# A Strand, a Helix and a Patch of Mixed Charge: Designing a Binder for a Bacterial Thioesterase

The target was a thioesterase from Betaproteobacteria, and the site posed a mixed chemical problem. One target strand, running from Pro54 to Tyr63, offered backbone groups for pairing but carried charges of both signs: Lys57, Arg58, Asp59, Glu60 and Asp62. Beside it lay a greasier helical surface with Thr23, Met26, Ala27 and Ile30, and further off a patch around Leu113 and Leu115. A binder had to satisfy the charges without giving up the oily contacts.

The structures and the binding outcomes alike were computed, not measured, and any of them could be mistaken.

Target sequence: MAYEETFHVSWAHLDGNAHMANTSFMAVAIDCRFHYFATRGATPAEFAKWRIGPVVKRDEVDYFRELQLLQPATVSLMVAGLAPDASRFRIVNEIRRADGELAARVTSLGGWLDLGARRLVAPPEPLAAALRDLERTPDYADLESSVRKA

The starting design was a small protein of one strand and two helices. Its strand, residues 3 to 10, paired with the target strand, while its second helix covered the helical surface and the leucine patch. It served as the first reference.

Starting design: SFIVRFVIEIDFDESDEEMREQARKMREEIRRLARSPSPRDRAHARLLEFRLRQLLRIYALLRR

Predicted starting complex, target first:
Amino acid sequence: MAYEETFHVSWAHLDGNAHMANTSFMAVAIDCRFHYFATRGATPAEFAKWRIGPVVKRDEVDYFRELQLLQPATVSLMVAGLAPDASRFRIVNEIRRADGELAARVTSLGGWLDLGARRLVAPPEPLAAALRDLERTPDYADLESSVRKA
Amino acid sequence: SFIVRFVIEIDFDESDEEMREQARKMREEIRRLARSPSPRDRAHARLLEFRLRQLLRIYALLRR
């Protein structure tokens, strides 16, 4: 039900202590989000055509367990909140060891920036639909639109 | 429950001047945390730097 990918910890992920670096958990989470969007037709080429980019106002990054070189892991994506027009989202990645133990959770509250108009906007329908199609967290809550009304 | 939590907040801004000021403030905080004897603070600095680089990439696209 939740969108999920598998990966292995690589040399590029490691810190100086031979464990997956904090920033590598973030990178894996962000990559998972863009991979998901691409599966829903929102590829980097489409982002460029729409002239829209995601912006994150707040991250909460929780670390529970280390990962080591070549260790297999999964990264999942769920939605914890969404505005009716999808202009604001709260999304959650969980990174788990192969035995199911949680290693990290990245929760992001964000929205969409129109790069031409330089303002927060509701995203194109493919992105809105992609967010609506994500499995919801148990604590899911509706969010208010970030789009200003005249 | 988690062992360690980091919170990263970015005040998104639509103006170049305010974006530059936010970047300057974030760089100051990154430097302060990076000099800390606390490993947790140094980890926080690395996460802030990660997000700052992404923010600046987005703003570079705005100028294009």
């Amino acid at each position: 039900m939740a969108y999920e990918e598998t990966f292995h910890v690589s040399w590029a992920h490691l810190d100086g202590n031979a464990h997956m670096a904090n920033t590598s958990f973030m990178a894996v989470a962000i990559d998972c989000r863009f991979h998901y969007f691409a599966t829903r037709g929102a590829t980097p080429a489409e982002f460029a055509k729409w002239r829209i980019g995601p912006v994150v106002k707040r991250d909460e990054v929780d670390y529970f367990r280390e990962l080591q070189l070549l260790q297999p892991a999964t990264v999942s994506l769920m939605v914890a909140g969404l505005a009716p027009d999808a202009s604001r989202f709260r999304i959650v990645n969980e990174i788990r060891r192969a035995d199911g133990e949680l290693a990290a959770r990245v929760t992001s509250l964000g929205g969409w920036l129109d790069l031409g108009a330089r303002r927060l906007v509701a995203p194109p329908e493919p992105l809105a639909a992609a967010l609506r199609d994500l499995e919801r967290t148990p604590d899911y809550a509706d969010l208010e639109s970030s789009v200003r009304k005249a | 429950s988690f062992i360690v939590r980091f919170v990263i907040e970015i005040d998104f801004d639509e103006s170049d001047e305010e974006m530059r000021e936010q970047a300057r403030k974030m760089r100051e905080e990154i430097r302060r945390l990076a000099r800390s004897p606390s490993p947790r603070d140094r980890a926080h600095a690395r996460l802030l730097e990660f997000r700052l680089r992404q923010l600046l990439r987005i703003y570079a696209l705005l100028r294009r």

## Ile58 to Val

Ile58 sat on the binder's second helix and brushed against the target's Pro54, Val55, Leu113 and Leu115. The first candidate trimmed it to valine, also greasy but slightly smaller. Predicted affinity stayed about the same, and the reference was kept. Val58 still grazed Val55, Leu113 and Leu115, though no longer Pro54. The likely reason is that so small a loss of bulk mattered little where contact was already light.

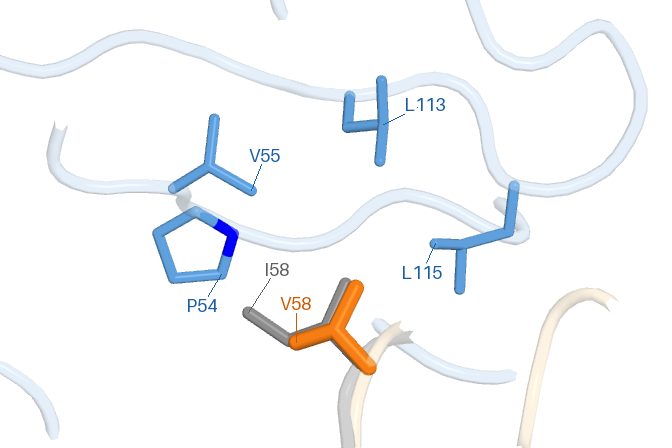
Ile58 to Val, with the old side chain in gray, the new one in orange and the target's Pro54, Val55, Leu113 and Leu115 in blue. Throughout, dashed lines are the polar contacts of just the one model drawn; the discussion ignores those that don't recur across predictions.

## Phe2 to Asn with Phe6 to Asn

The next candidate replaced two aromatic residues with small polar ones. Phe2, in the loop before the strand, lightly touched the target's Tyr63 and Phe64. Phe6, on the strand, lay against Tyr63 and shared a backbone hydrogen bond with Val61. This pair was predicted to bind far worse, so neither substitution was carried forward. The backbone bond at position 6 survived, but the side-chain contact with Tyr63 was gone, and Asn2 only skimmed Tyr63. Lost aromatic surface probably hurt, though the pair cannot say at which position.

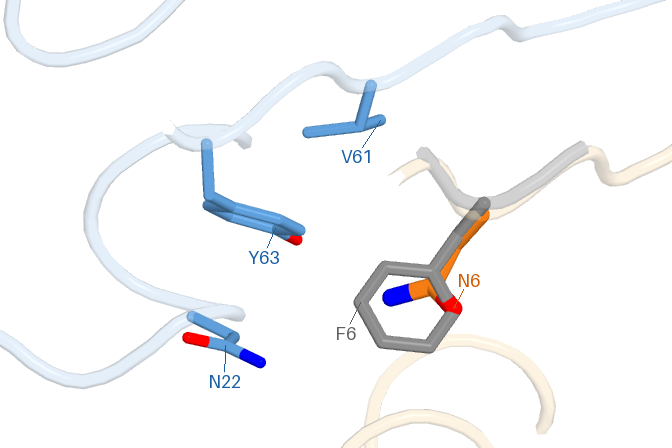
Phe6 to Asn, shown with the target's Asn22, Val61 and Tyr63.

## Ile3 to Glu with Glu9 to Phe

Here charge was added at one end of the strand and removed at the other. Ile3 had rested on the target's Phe64, and Glu9 had formed a salt bridge with Arg58. The modelled interface deteriorated, and the reference stood. Glu3 still reached Phe64 but now sat near Asp62, while Phe9 kept touching Arg58 without the salt bridge. Repulsion between Glu3 and Asp62, both negative, may have contributed; the two substitutions were not separated.

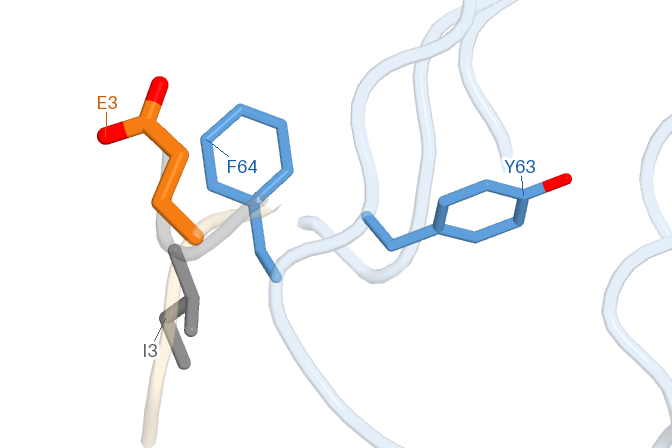
Ile3 to Glu, shown with the target's Tyr63 and Phe64.

## Phe2 to Met with Glu9 to Tyr

This candidate again removed the charge at position 9, this time with tyrosine, and exchanged Phe2 for a flexible, greasy methionine. The old residues were those already met: Phe2 grazing Tyr63 and Phe64, Glu9 bridged to Arg58. The prediction was essentially level with the reference, which did not change. Met2 settled against Asp62 and Phe64, and Tyr9 made a hydrogen bond to Arg58 in place of the salt bridge. That polar contact may have helped offset the missing charge.

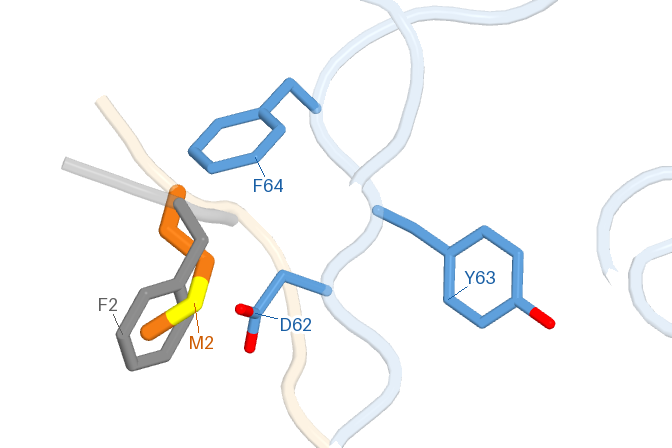
Phe2 to Met, shown with the target's Asp62, Tyr63 and Phe64.

## Ile58 to Gln

Position 58 returned with a more drastic change, from a greasy side chain to a polar one, at the spot where isoleucine had brushed Pro54, Val55, Leu113 and Leu115. Once more the candidate was predicted to bind about as well as the reference, and no better, so Ile58 stayed. Gln58 lay against Pro54 and its side chain hydrogen-bonded to that residue's backbone, while the lighter contacts with Val55 and the leucines disappeared. The new polar contact plausibly made up for the lost greasy ones.

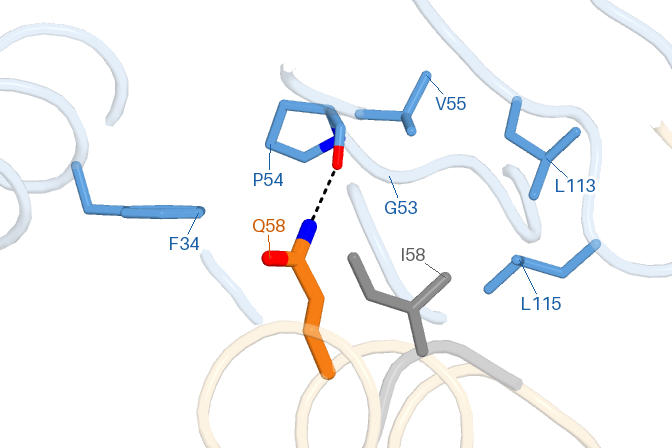
Ile58 to Gln, shown with the target's Phe34, Gly53, Pro54, Val55, Leu113 and Leu115.

## Arg51 to Leu

Arg51, on the second helix, had a divided environment: a salt bridge with the target's Asp59, contact with Val56, and the like charge of Arg33 nearby. Leucine removed both the attraction and the repulsion. The candidate was predicted to bind far more weakly, and Arg51 was retained. Leu51 turned to Met26 instead, and elsewhere Arg5 lost its contact with Glu60 and Leu47 its contact with Asn22. The simplest inference is that an uncharged side chain left Asp59 without its partner.

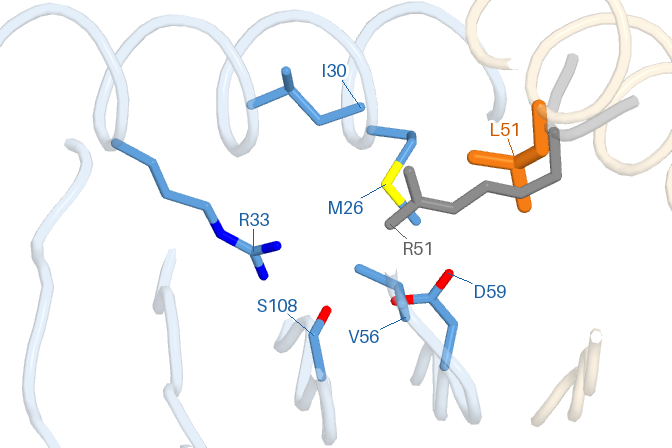
Arg51 to Leu, shown with the target's Met26, Ile30, Arg33, Val56, Asp59 and Ser108.

## Ile3 to Gln with Ile8 to Lys

Two greasy strand residues were made polar together. Ile3 had covered Phe64; Ile8 had touched Asp59 and shared a backbone hydrogen bond with it. Predicted affinity decreased sharply, and the reference held. The model could not place this candidate reliably on the target, so no new contacts can be read. Losing greasy surface at both positions may have weakened the strand's hold, but neither change was tested alone.

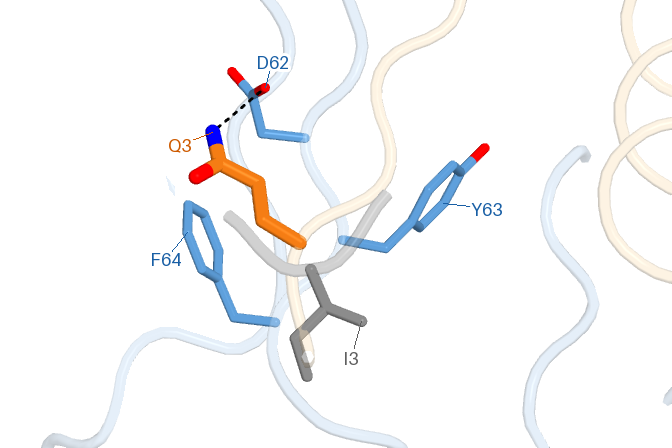
Ile3 to Gln, shown with the target's Asp62, Tyr63 and Phe64.

## Val7 to Asn with Phe50 to Ile

Val7, on the strand, had lain along Arg58. Phe50, on the second helix, had filled the greasy surface formed by Thr23, Met26, Ala27 and Ile30. The candidate put a polar residue at the first position and a smaller, non-aromatic one at the second. It was predicted to impair binding severely, and both original residues stayed. Again the placement was too uncertain to interpret contact by contact. Reduced greasy bulk is a reasonable suspect, with the blame undivided.

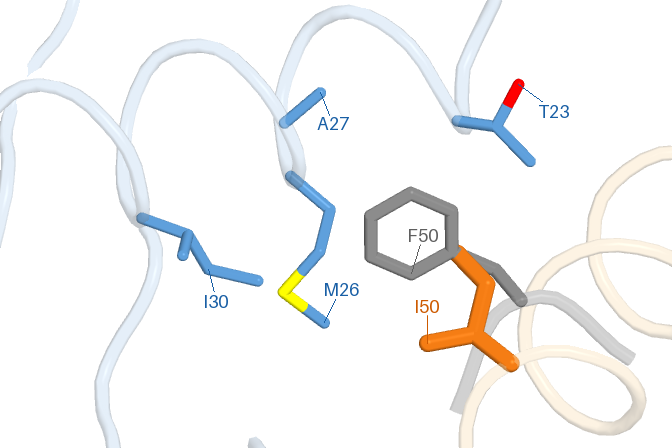
Phe50 to Ile, shown with the target's Thr23, Met26, Ala27 and Ile30.

## Phe2 to Leu

Now position 2 was changed alone, from phenylalanine, with its light touch on Tyr63 and Phe64, to leucine. Binding was predicted to be about the same, and Phe2 remained in the reference. Leu2 lay against Asp62 and Phe64, and Val4 gained contact with Tyr63, while Arg5 lost its contact with Glu60. A greasy side chain of another shape seems to have served this loop equally well.

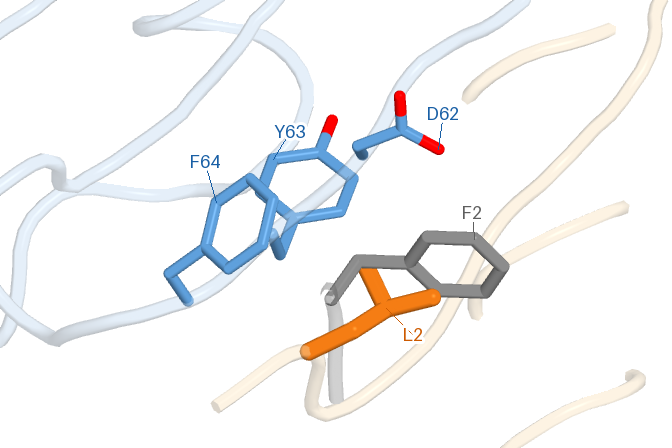
Phe2 to Leu, shown with the target's Asp62, Tyr63 and Phe64.

## Leu47 to Ala

Leu47 stood one helical turn before Arg51 and lay against the target's Asn22 and Thr23. Alanine kept the greasy character but removed most of the side chain. The candidate was predicted to bind worse, so Leu47 was kept. Ala47 made only glancing contact with Asn22, Thr23 and Met26, and a new contact between Arg51 and Ile30 did not make up the difference. The shorter side chain probably left this part of the surface poorly covered.

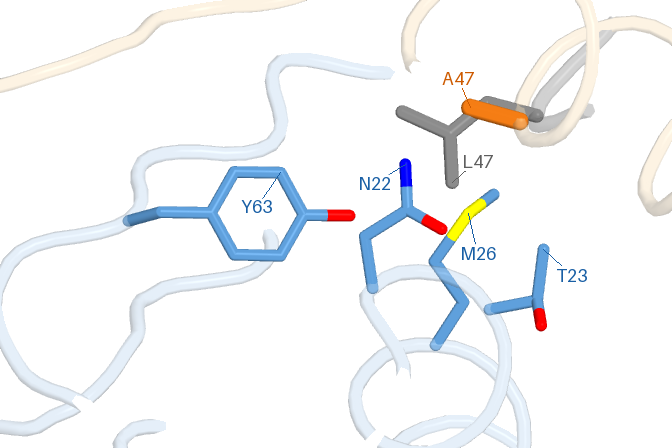
Leu47 to Ala, shown with the target's Asn22, Thr23, Met26 and Tyr63.

## Phe50 to Glu

Position 50 came back by itself, with a negative charge in place of the aromatic ring that had covered Thr23, Met26, Ala27 and Ile30. The modelled interface deteriorated, and Phe50 stayed. Glu50 held on to Thr23 alone. Leu47 shifted from Asn22 towards Met26 and Val61, and Glu9 lost its contact with Arg58. A charged group was likely a poor match for the greasy side chains of Met26, Ala27 and Ile30.

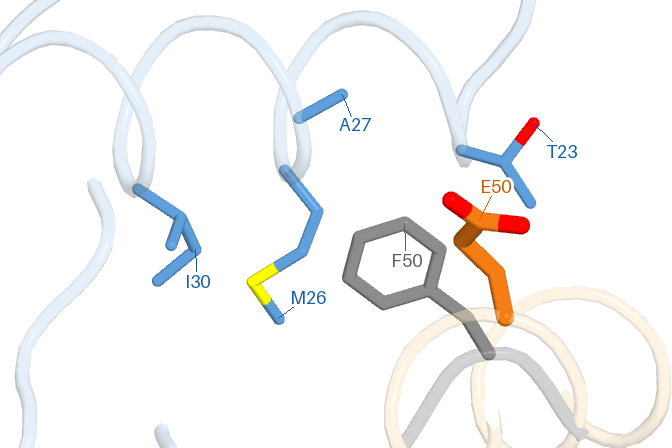
Phe50 to Glu, shown with the target's Thr23, Met26, Ala27 and Ile30.

## Phe6 to Gln

Position 6 was also tested alone. Phe6 lay against Tyr63 and was held by its backbone bond to Val61; glutamine offered a longer polar side chain than the earlier asparagine. Predicted affinity decreased, and the phenylalanine was retained. Yet Gln6 kept the backbone bond, still touched Tyr63, and added hydrogen bonds to Asn22 and Tyr63. Those gains apparently did not repay the loss of a large aromatic side chain.

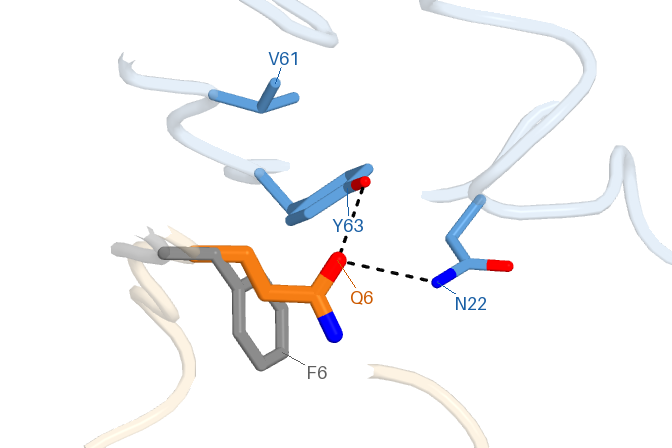
Phe6 to Gln, shown with the target's Asn22, Val61 and Tyr63.

## Asp13 to Glu

Asp13 sat in the loop between the strand and the first helix, without a steady contact to the target. Glutamate kept its charge and lengthened it slightly. This candidate was predicted to bind better, and it became the new reference, with Glu13 carried forward. Glu13 made no steady target contact either. Elsewhere Leu61 gained contact with Leu115 and Phe12 lost Val55, but these small shifts do not explain the improvement.

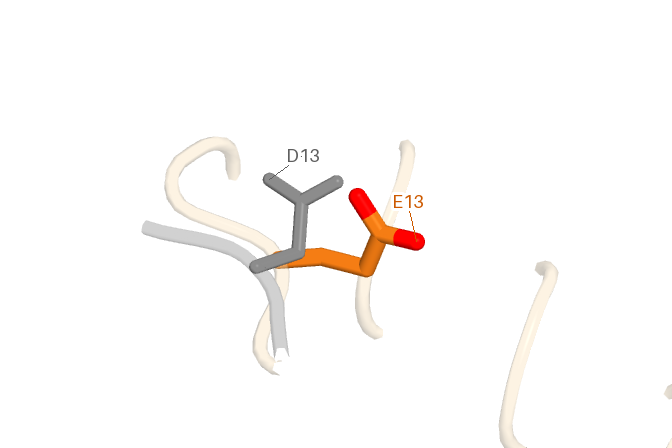
Asp13 to Glu, a position with no target residue close enough to be drawn.

## Phe2 to Pro with Ala43 to Met

Built on the Glu13 reference, this candidate placed a rigid proline at position 2, where phenylalanine had grazed Tyr63 and Phe64. It also enlarged Ala43, on the second helix, whose backbone hydrogen-bonded to Asn22. The pair was predicted to improve binding, and both substitutions joined Glu13 in the reference. Pro2 lay against Asp62 and Phe64; Met43 kept the backbone bond and added side-chain contact with Asn22. Ile3 also gained a backbone hydrogen bond with Tyr63. Extra greasy surface at position 43 may have helped, but the two contributions were not isolated.

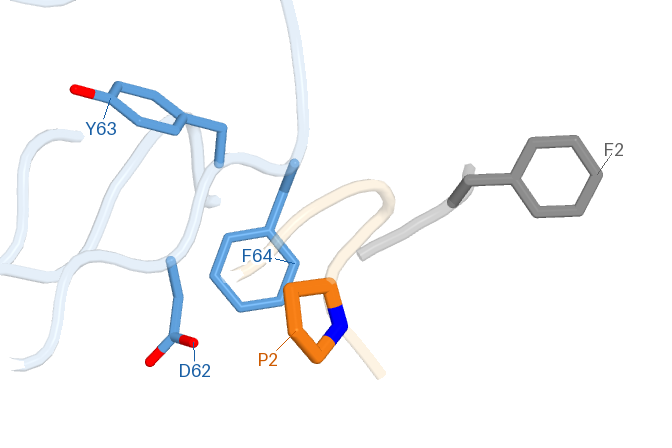
Phe2 to Pro, with the old binder laid onto the new pose and the target's Asp62, Tyr63 and Phe64 shown.

## Ile10 to Phe

Ile10, at the end of the strand, shared a backbone hydrogen bond with Lys57. The candidate swapped its side chain for a bulkier aromatic one. It was predicted to bind more weakly than the updated reference, so Ile10 remained. The backbone bond was intact, Ile8 regained contact with Asp59, and Phe12 reached Arg118, while Ile58 lost Val55. The contacts give no clear cause; the added bulk may simply have fitted poorly.

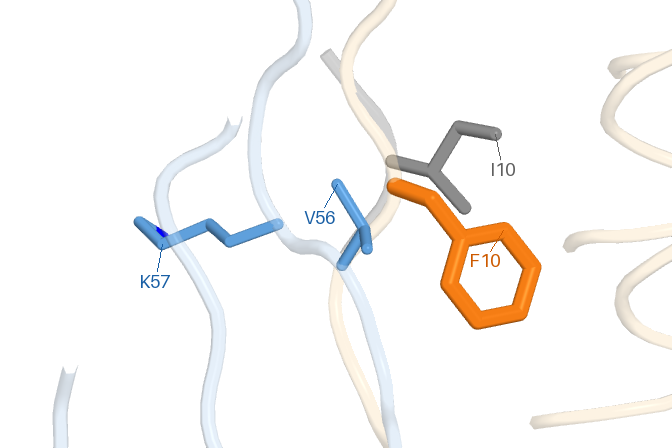
Ile10 to Phe, shown with the target's Val56 and Lys57.

## Arg51 to Lys

The last candidate revisited Arg51, which in the current reference touched Met26 and Val56, bridged to Asp59 and still sat near Arg33. Lysine preserved the positive charge on a different side chain. The prediction showed no real change, and Arg51 was kept. Lys51 maintained the salt bridge with Asp59 but gave up the contacts with Met26 and Val56. Set beside the leucine result, this suggests that the positive charge was what mattered most here.

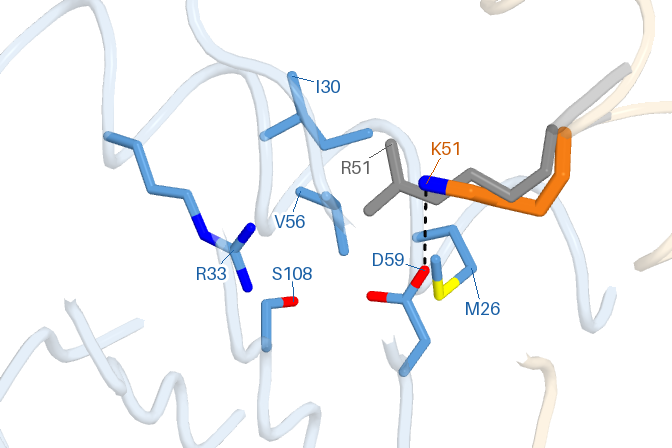
Arg51 to Lys, shown with the target's Met26, Ile30, Arg33, Val56, Asp59 and Ser108.

## The Design That Remained

The overall best was therefore the candidate with Pro2, Glu13 and Met43, predicted to bind far better than the starting design.

Final design: SPIVRFVIEIDFEESDEEMREQARKMREEIRRLARSPSPRDRMHARLLEFRLRQLLRIYALLRR

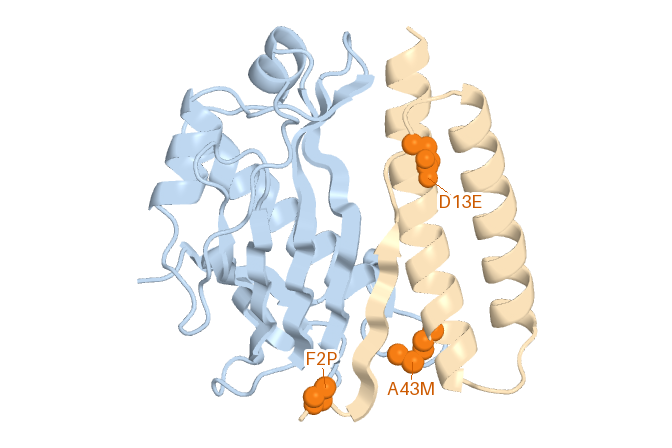
The whole final complex, with the target in pale blue, the binder in pale orange and the side chains that differ from the start as orange spheres.

## What This Target Wanted from a Binder

The predictions favored a binder that paired its strand with the target's and kept large greasy side chains on the neighboring helix. Phe50 was best left aromatic over Thr23, Met26, Ala27 and Ile30: glutamate alone was unfavorable, and isoleucine failed in a pair. Leu47 needed more bulk than alanine. At position 6, phenylalanine against Tyr63 was favored over glutamine, even though glutamine added hydrogen bonds.

Position 51 called for a positive charge facing Asp59; lysine served about as well as arginine, and leucine did not. At position 3, a greasy residue near Phe64 looked prudent, since glutamate and glutamine both appeared in weaker candidates, though always with a partner change. The evidence for Val7 and Ile8 was equally entangled. Ile10 was preferable to phenylalanine.

Other positions were more forgiving. Position 58 accepted isoleucine, valine or glutamine, and position 2 accepted several greasy residues. Tyrosine at position 9 was tolerated alongside Met2, so the salt bridge to Arg58 did not look indispensable. Pro2 and Met43 were favorable together, and Glu13 was favorable for reasons the contacts did not reveal.

What the predictions advised against was putting negative charge near Asp62 or into the greasy helical surface, shrinking the side chains that covered that surface, and assuming that a new hydrogen bond would pay for a lost aromatic ring.